# Mutating an antibody Fv against a cupin barrel protein

The target is the Cupin 2 conserved barrel domain-containing protein from Alicyclobacillaceae: MDLYSLQFRDKKIERVCQRGKSKFMQLSLQAGEGIEEHLAPLLLAVVILKGRIAFSTGNQKKEIGELEMLTLDANTLHAVEALEQSIVLLVLTPDDEEKREGIAQ

Starting Fv (chains numbered sequentially; H: marks heavy, L: light, and target residues have no prefix): VH: EVKLQESGAELVKPGASVKLSCKASGYTFGYHALDWVKQRPGQGLEWIGNINIEDLKTNYNEKFKNKATLTVDTSSSTAYMQLSSLTSDDSAVYYCARDVPSLDDTPFFLIMFWGQGTSVTVSS VL: DIVMTQSQKFMSTSVGDRVSITCKASQNIGNYLSWYQQKPGKSPKPLIYWASKRYTGVPDRFTGSRSGTDFTLTISNVQSEDLADYFCEQYKYLPLTFGAGTKLELK

Every structure and binding effect here is computed rather than measured.

## Candidate 1: H:Ser102Asp, H:Leu103Tyr, L:Arg54Gly, L:Tyr55Trp

In the starting design, H:Leu103 rests against Ile13 and His38, and L:Tyr55 against Leu77. H:Ser102 grazes Leu39, and L:Arg54 grazes Gly58. Predicted binding after these mutations deteriorates, so the start remains the incumbent.

H:Tyr103 reaches a broad patch including Met25, Ile35 and Leu92 and hydrogen-bonds to His78. L:Trp55 keeps Leu77, while L:Gly54 loses contact. Placing charged H:Asp102 beside nonpolar Leu39 may offset the added packing.

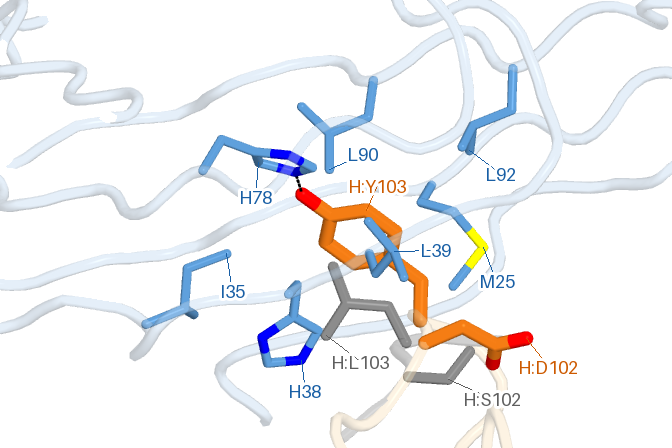
H:Leu103Tyr and H:Ser102Asp near Met25, His38, Leu39 and His78, with old side chains gray, new ones orange and target residues blue. These views use one predicted model apiece and draw its polar contacts as dashes; the discussion ignores those that don't recur across predictions.

## Candidate 2: H:Thr28Asn, H:Leu103Ala, H:Asp104Arg, L:Thr56Val

H:Thr28 brushes Lys12 and Glu36, H:Leu103 meets Ile13 and His38, H:Asp104 pairs with Lys23, and L:Thr56 hydrogen-bonds to Glu37 and the Gly58 backbone. One would expect this variant to bind far more weakly than the incumbent.

The pose shifts, leaving H:Ala103 on Ala40. Arginine cannot pair with Lys23, and valine lacks threonine's hydroxyl, so lost polar contacts probably contribute.

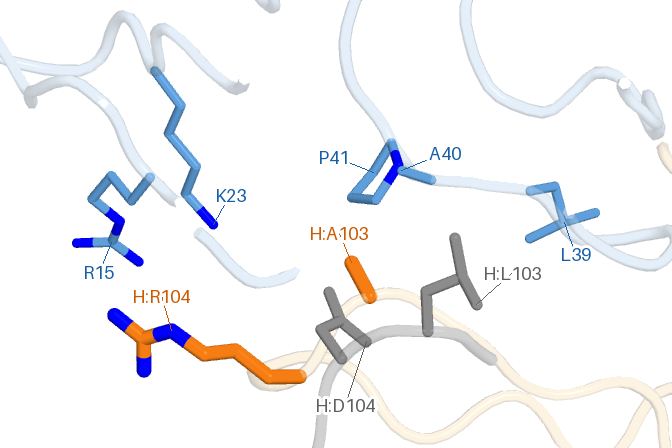
H:Leu103Ala and H:Asp104Arg near Lys23 and Ala40, with the old binder overlaid on the new pose.

## Candidate 3: H:Gly30Phe, H:Val100Ala, H:Ser102Val, H:Phe108Ile

H:Gly30 has no stable contact. In CDR-H3, H:Val100 touches His38, Leu39 and Leu77, while H:Phe108 leans on Leu39 and H:Ser102 skims it. This binder is a stronger predicted hit and becomes the incumbent.

H:Phe30 now covers Ile13, Ile35 and His38. H:Val102 and H:Ile108 flank Leu39, the latter also reaching Pro41, while H:Ala100 recedes. H:Leu103 gains a backbone hydrogen bond with Leu39. A better nonpolar fit is the likely reason, though no mutation is isolated.

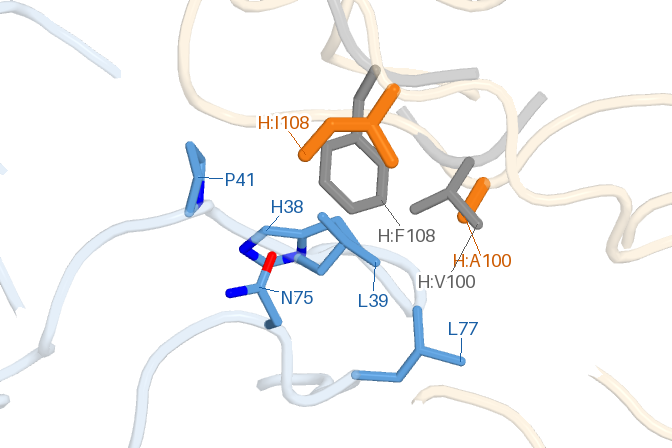
H:Phe108Ile and H:Val100Ala near Leu39, Pro41 and Leu77.

## Candidate 4: H:Ile108Thr, L:Thr56Ile

H:Ile108 spans Leu39 and Pro41, and L:Thr56 in CDR-L2 bonds to Glu37 and Gly58. Modelled binding after the pair deteriorates.

H:Thr108 keeps only Leu39, and L:Ile56 touches Gly58 without either hydrogen bond. Each swap seems to mismatch its surroundings, one polar against a greasy patch, the other greasy against polar groups.

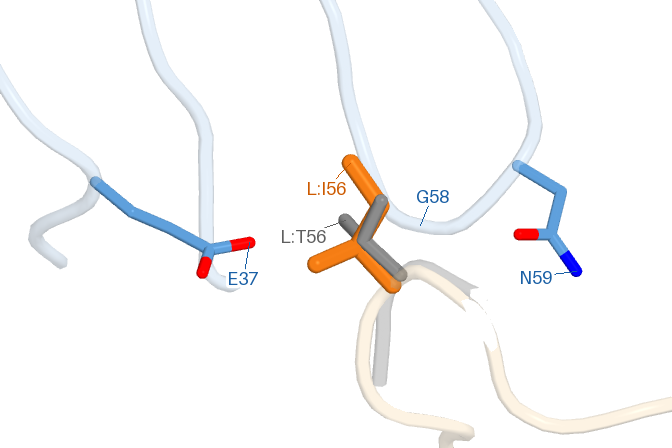
L:Thr56Ile beside Glu37, Gly58 and Asn59.

## Candidate 5: H:Tyr27Trp, H:Leu103Ile

H:Tyr27 grazes Lys12 and Glu36. H:Leu103 contacts Leu92 and bonds to the Leu39 backbone. One would expect this variant to bind about as tightly as the incumbent, which stays.

H:Ile103 preserves both interactions and adds His38 and Ala40, while H:Trp27 has no lasting contact. Both changes appear conservative enough to matter little.

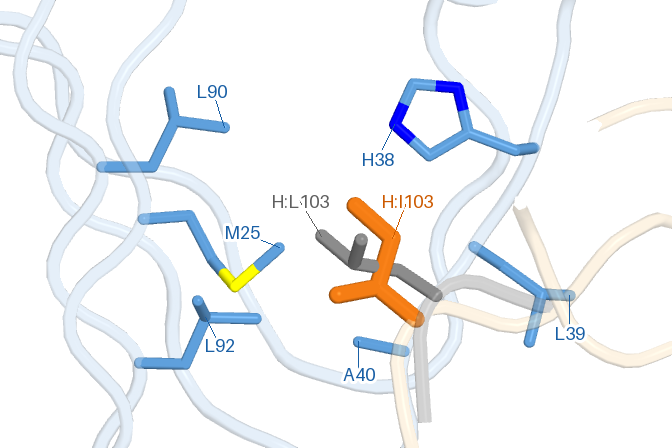
H:Leu103Ile among His38, Leu39, Ala40 and Leu92.

## Candidate 6: L:Tyr49Leu, L:Lys53Leu

Framework residue L:Tyr49 lies against Thr76 and Leu77, bonding to the Leu77 backbone. L:Lys53 hydrogen-bonds to Thr76 and the Ala74 backbone. This binder is a much weaker predicted hit than the incumbent.

The Fv moves, with L:Leu49 on Leu39 and L:Leu53 scarcely engaged. Leucine side chains cannot hydrogen-bond, which probably releases the Ala74–Leu77 loop.

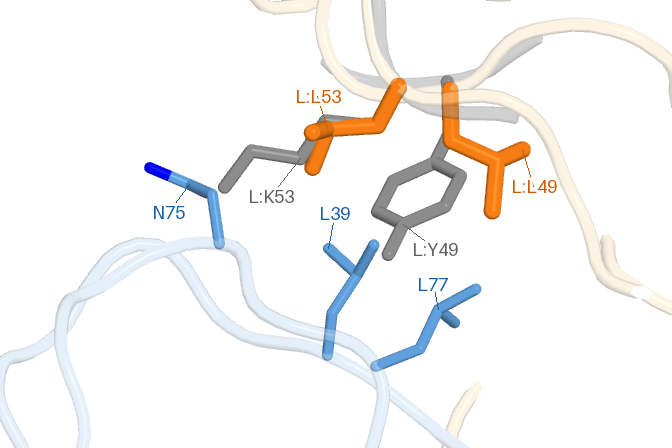
L:Lys53Leu and L:Tyr49Leu near Leu39, Asn75 and Leu77, with the old binder overlaid on the new pose.

## Candidate 7: H:Asp104Gly, H:Thr106Lys

H:Asp104 forms a salt bridge with Lys23 and rests on Pro41, which H:Thr106 only brushes. Predicted binding remains comparable, and the incumbent stays.

H:Gly104 loses the bridge, and H:Lys106 remains marginal. The Lys23 pairing therefore looks dispensable in this setting.

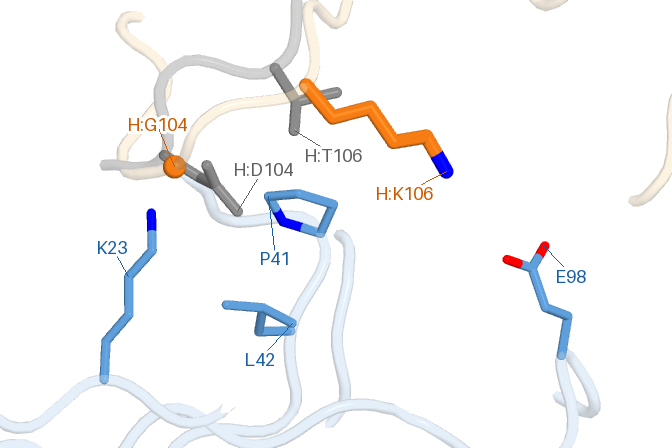
H:Asp104Gly and H:Thr106Lys near Lys23 and Pro41.

## Candidate 8: H:Tyr27Lys, H:Val102Tyr, H:Leu103Val, H:Leu110Phe

H:Val102 and H:Leu103 hold Leu39, with H:Leu103 also on Leu92. H:Tyr27 skims Lys12 and Glu36, and H:Leu110 skims Leu39 and Leu77. One would expect this variant to bind far more weakly.

In a displaced pose, neither new aromatic holds a contact, H:Val103 loses the backbone bond, and H:Lys27 merely grazes Gly32. The rings may be too bulky around Leu39.

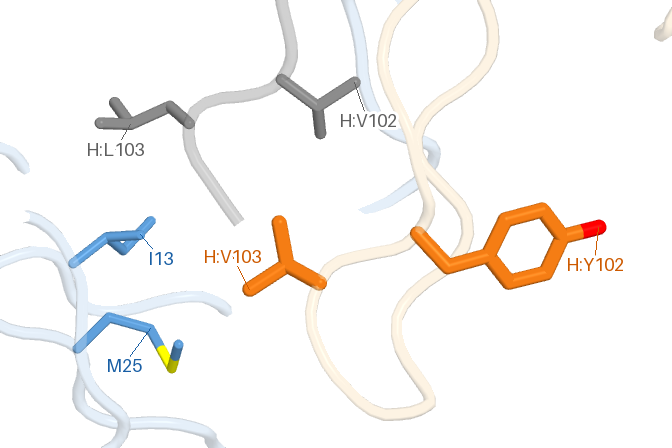
H:Leu103Val and H:Val102Tyr with Ile13 and Met25, the old binder overlaid on the new pose.

## Candidate 9: H:Phe29Tyr, H:Pro101Gly

H:Phe29 contacts Lys12, Ile13 and Ile35. H:Pro101 sits on Glu36 and His38 and bonds to the Leu39 backbone. This binder is a comparable predicted hit and is not carried forward.

H:Tyr29 retains Lys12 and Ile13. H:Gly101 keeps the backbone bond, which may matter more than the proline ring.

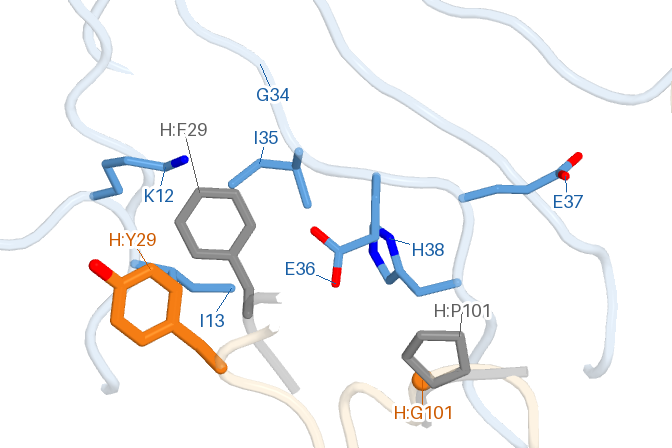
H:Phe29Tyr and H:Pro101Gly near Lys12, Ile13, Glu36 and His38.

## Candidate 10: H:Phe30Ile, H:Met112Glu

H:Phe30 in CDR-H1 covers Ile13, Ile35 and His38, while H:Met112 lies against Glu37 and Leu77. Computed binding after these mutations deteriorates.

H:Ile30 makes no stable contact, and H:Glu112 brings negative charge close to Glu37. Lost packing and repulsion are both plausible causes.

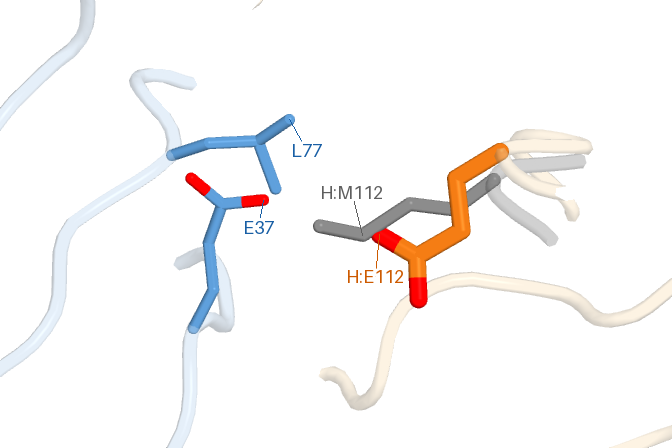
H:Met112Glu beside Glu37 and Leu77.

## Candidate 11: H:Asp104Tyr, H:Met112Asp, L:Tyr49Asn, L:Trp50Gln

H:Asp104 pairs with Lys23, H:Met112 meets Glu37 and Leu77, and L:Tyr49 and L:Trp50 together line Asn75–Leu77. One would expect this variant to bind much more weakly.

No reliable pose emerges, so its contacts are unknown. Removing two aromatics and placing an acid near Glu37 could both contribute.

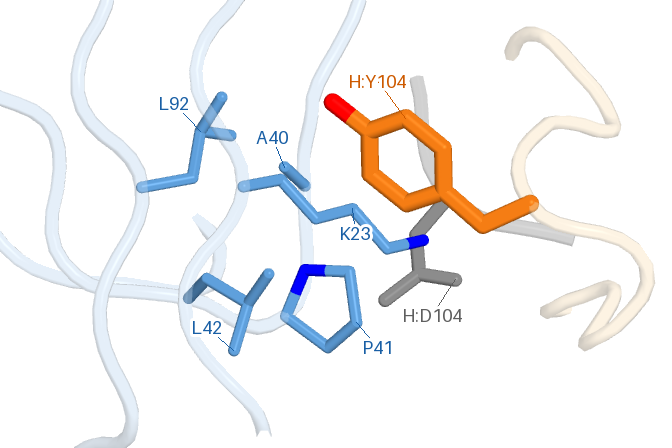
H:Asp104Tyr near Lys23 and Pro41, with the variant overlaid on the incumbent's pose.

## Candidate 12: H:Thr28Ser, H:Lys57Asp, H:Pro101Gly, H:Asp104Gly

H:Thr28 hydrogen-bonds to Glu36, H:Pro101 engages Glu36, His38 and Leu39, and H:Asp104 meets Lys23 and Pro41. H:Lys57 has no regular partner. This binder is a far weaker predicted hit.

H:Ser28 loses Glu36 and H:Asp57 stays unengaged, although H:Gly101 keeps its backbone bond and H:Asp105 takes over Lys23. Each glycine is tolerated in an earlier candidate. Together they may loosen CDR-H3 too much, but the other mutations could also be responsible.

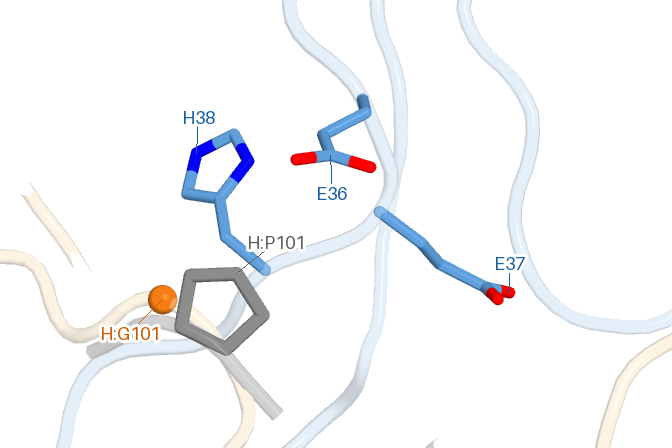
H:Pro101Gly beside Glu36, Glu37 and His38.

## Candidate 13: H:Asp104Tyr, H:Ile108Gly

Both original residues touch Pro41, with H:Asp104 also on Lys23 and H:Ile108 on Leu39. Predicted binding deteriorates sharply.

The pose changes, and H:Tyr104 settles among Ile13, Met25, His38, Leu90 and Leu92. Meanwhile H:Gly108 disengages and H:Phe30 loses Ile13 and Ile35. These losses apparently outweigh the tyrosine's contacts.

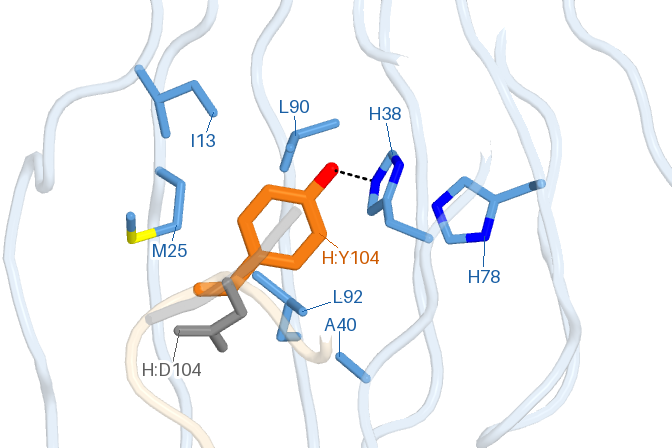
H:Asp104Tyr among Ile13, Met25, His38 and Leu92, with the old binder overlaid on the new pose.

## Candidate 14: H:Arg98Ala, H:Val102Ile, H:Asp104Arg, L:Trp50Ile

H:Arg98 and H:Asp104 form salt bridges with Glu36 and Lys23, respectively. H:Val102 contacts Leu39, and L:Trp50 contacts Asn75. One would expect far weaker binding from this variant.

Its placement is too uncertain to assign contacts. Giving up both charge pairs is one possible cause.

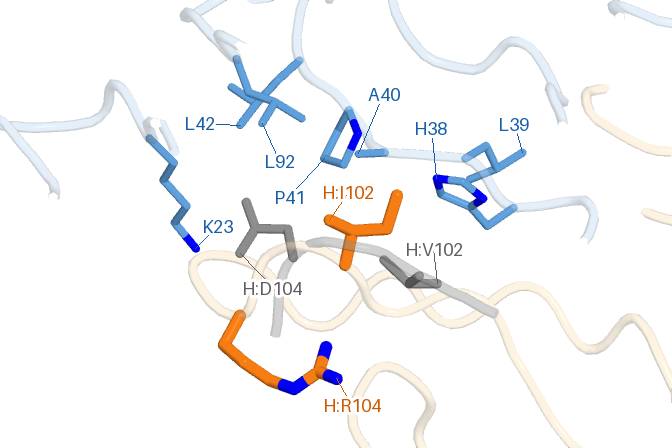
H:Val102Ile and H:Asp104Arg with Lys23, Leu39 and Pro41.

## Candidate 15: H:Phe30Tyr, H:Pro101Leu, H:Asp104Ala, L:Tyr55Leu

H:Phe30 covers the Ile13 patch, H:Pro101 bonds to Leu39, H:Asp104 pairs with Lys23, and L:Tyr55 touches Leu77. This binder is a much weaker predicted hit.

The Fv repositions. H:Tyr30 only brushes Lys11, H:Leu101 touches Leu39 without the backbone bond, and H:Ala104 disengages, while L:Leu55 keeps Leu77. Disrupted heavy-chain anchoring seems the likeliest explanation.

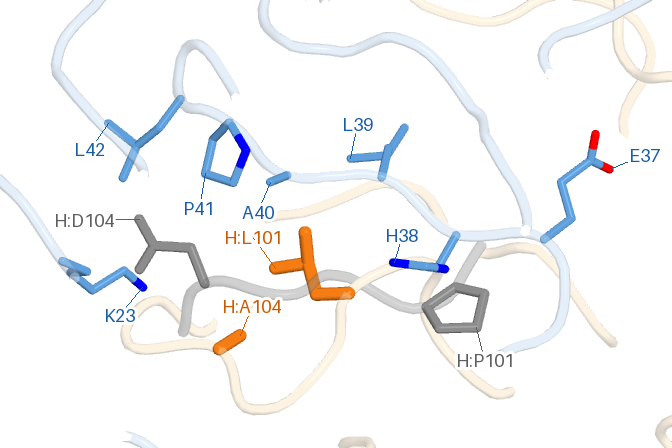
H:Pro101Leu and H:Asp104Ala near Lys23, His38 and Leu39.

## Candidate 16: H:Thr106Glu, L:Tyr55Phe

H:Thr106 grazes Pro41, and L:Tyr55 rests on Leu77. Predicted binding after the pair improves, making this the incumbent.

H:Glu106 has no persistent partner and L:Phe55 still meets Leu77, so the contacts do not explain the gain. Dropping a hydroxyl beside leucine may help, as may adding negative charge to the loop facing Arg15 and Lys23.

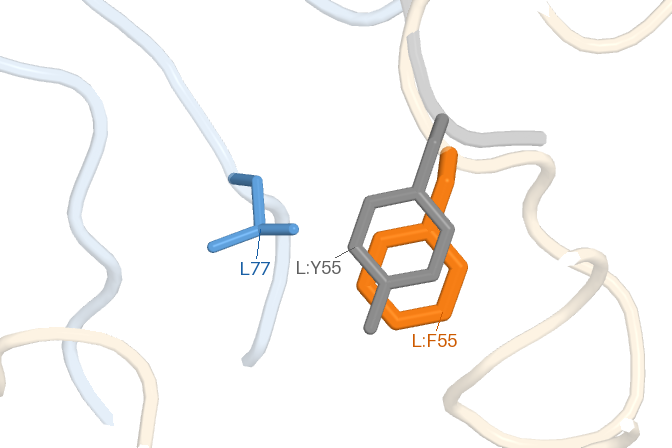
L:Tyr55Phe against Leu77.

## Candidate 17: H:Asp105Gly, L:Tyr49Val

H:Asp105 forms a salt bridge with Arg15. L:Tyr49 covers Thr76 and Leu77 and bonds to the latter's backbone. One would expect this variant to bind far more weakly than the incumbent.

H:Gly105 loses the bridge, and L:Val49 touches Leu39 and Leu77 without a hydrogen bond. The pose shifts and H:Phe30 leaves its patch, suggesting that one or both original residues help orient the Fv.

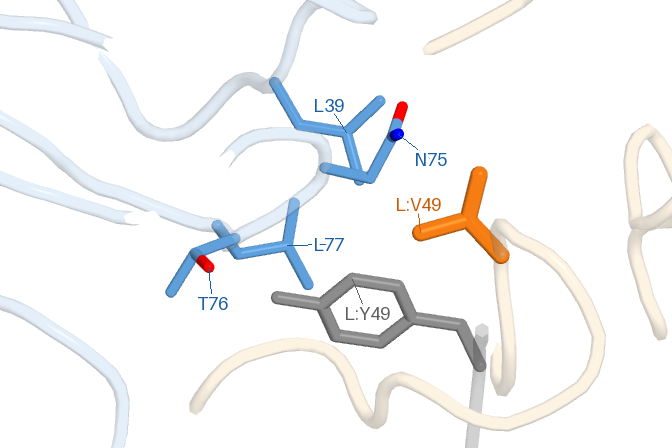
L:Tyr49Val near Leu39, Thr76 and Leu77.

## What the predictions favor

The best design is candidate 16, predicted to bind far better than the start, with a confidently modelled interface. It carries H:Gly30Phe, H:Val100Ala, H:Ser102Val, H:Thr106Glu, H:Phe108Ile and L:Tyr55Phe.

Final sequence: VH: EVKLQESGAELVKPGASVKLSCKASGYTFFYHALDWVKQRPGQGLEWIGNINIEDLKTNYNEKFKNKATLTVDTSSSTAYMQLSSLTSDDSAVYYCARDAPVLDDEPIFLIMFWGQGTSVTVSS VL: DIVMTQSQKFMSTSVGDRVSITCKASQNIGNYLSWYQQKPGKSPKPLIYWASKRFTGVPDRFTGSRSGTDFTLTISNVQSEDLADYFCEQYKYLPLTFGAGTKLELK

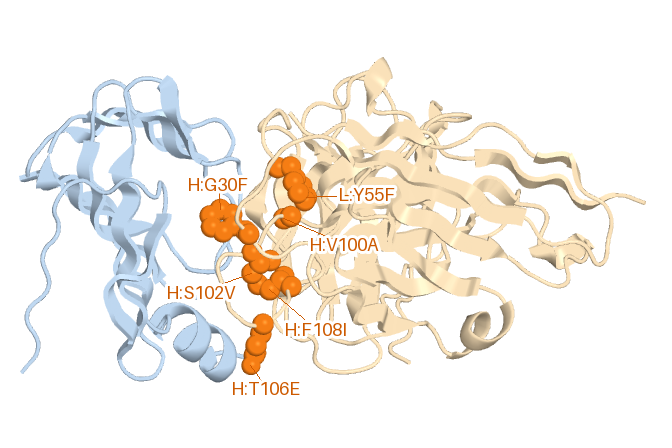
The final complex, with the target pale blue, the binder pale orange and side chains that differ from the start as orange spheres.

On the heavy chain, the predictions favor phenylalanine at H:30 against Ile13, Ile35 and His38, and moderately sized aliphatic residues at H:102, H:103 and H:108 around Leu39, Pro41 and Leu92. The backbones of H:101 and H:103 hydrogen-bond to Leu39. Uncharged H:Met112 suits Glu37 and Leu77, while acids at H:104 and H:105 complement Lys23 and Arg15, although the H:104 bridge can be spared.

On the light chain, they favor L:Tyr49 and L:Lys53 hydrogen-bonding to the Ala74–Leu77 loop, with aromatic L:Trp50 and L:Phe55 alongside, and a hydroxyl at L:56 for Glu37 and Gly58.

Because the mutations come in groups, individual effects remain inferences. The predictions argue against replacing L:Tyr49, putting an acid at H:112, crowding Leu39 with aromatic rings, shrinking H:Ile108, or combining glycines at H:101 and H:104. Extra contacts from a large side chain are no guarantee of better predicted binding, especially when established anchors are lost.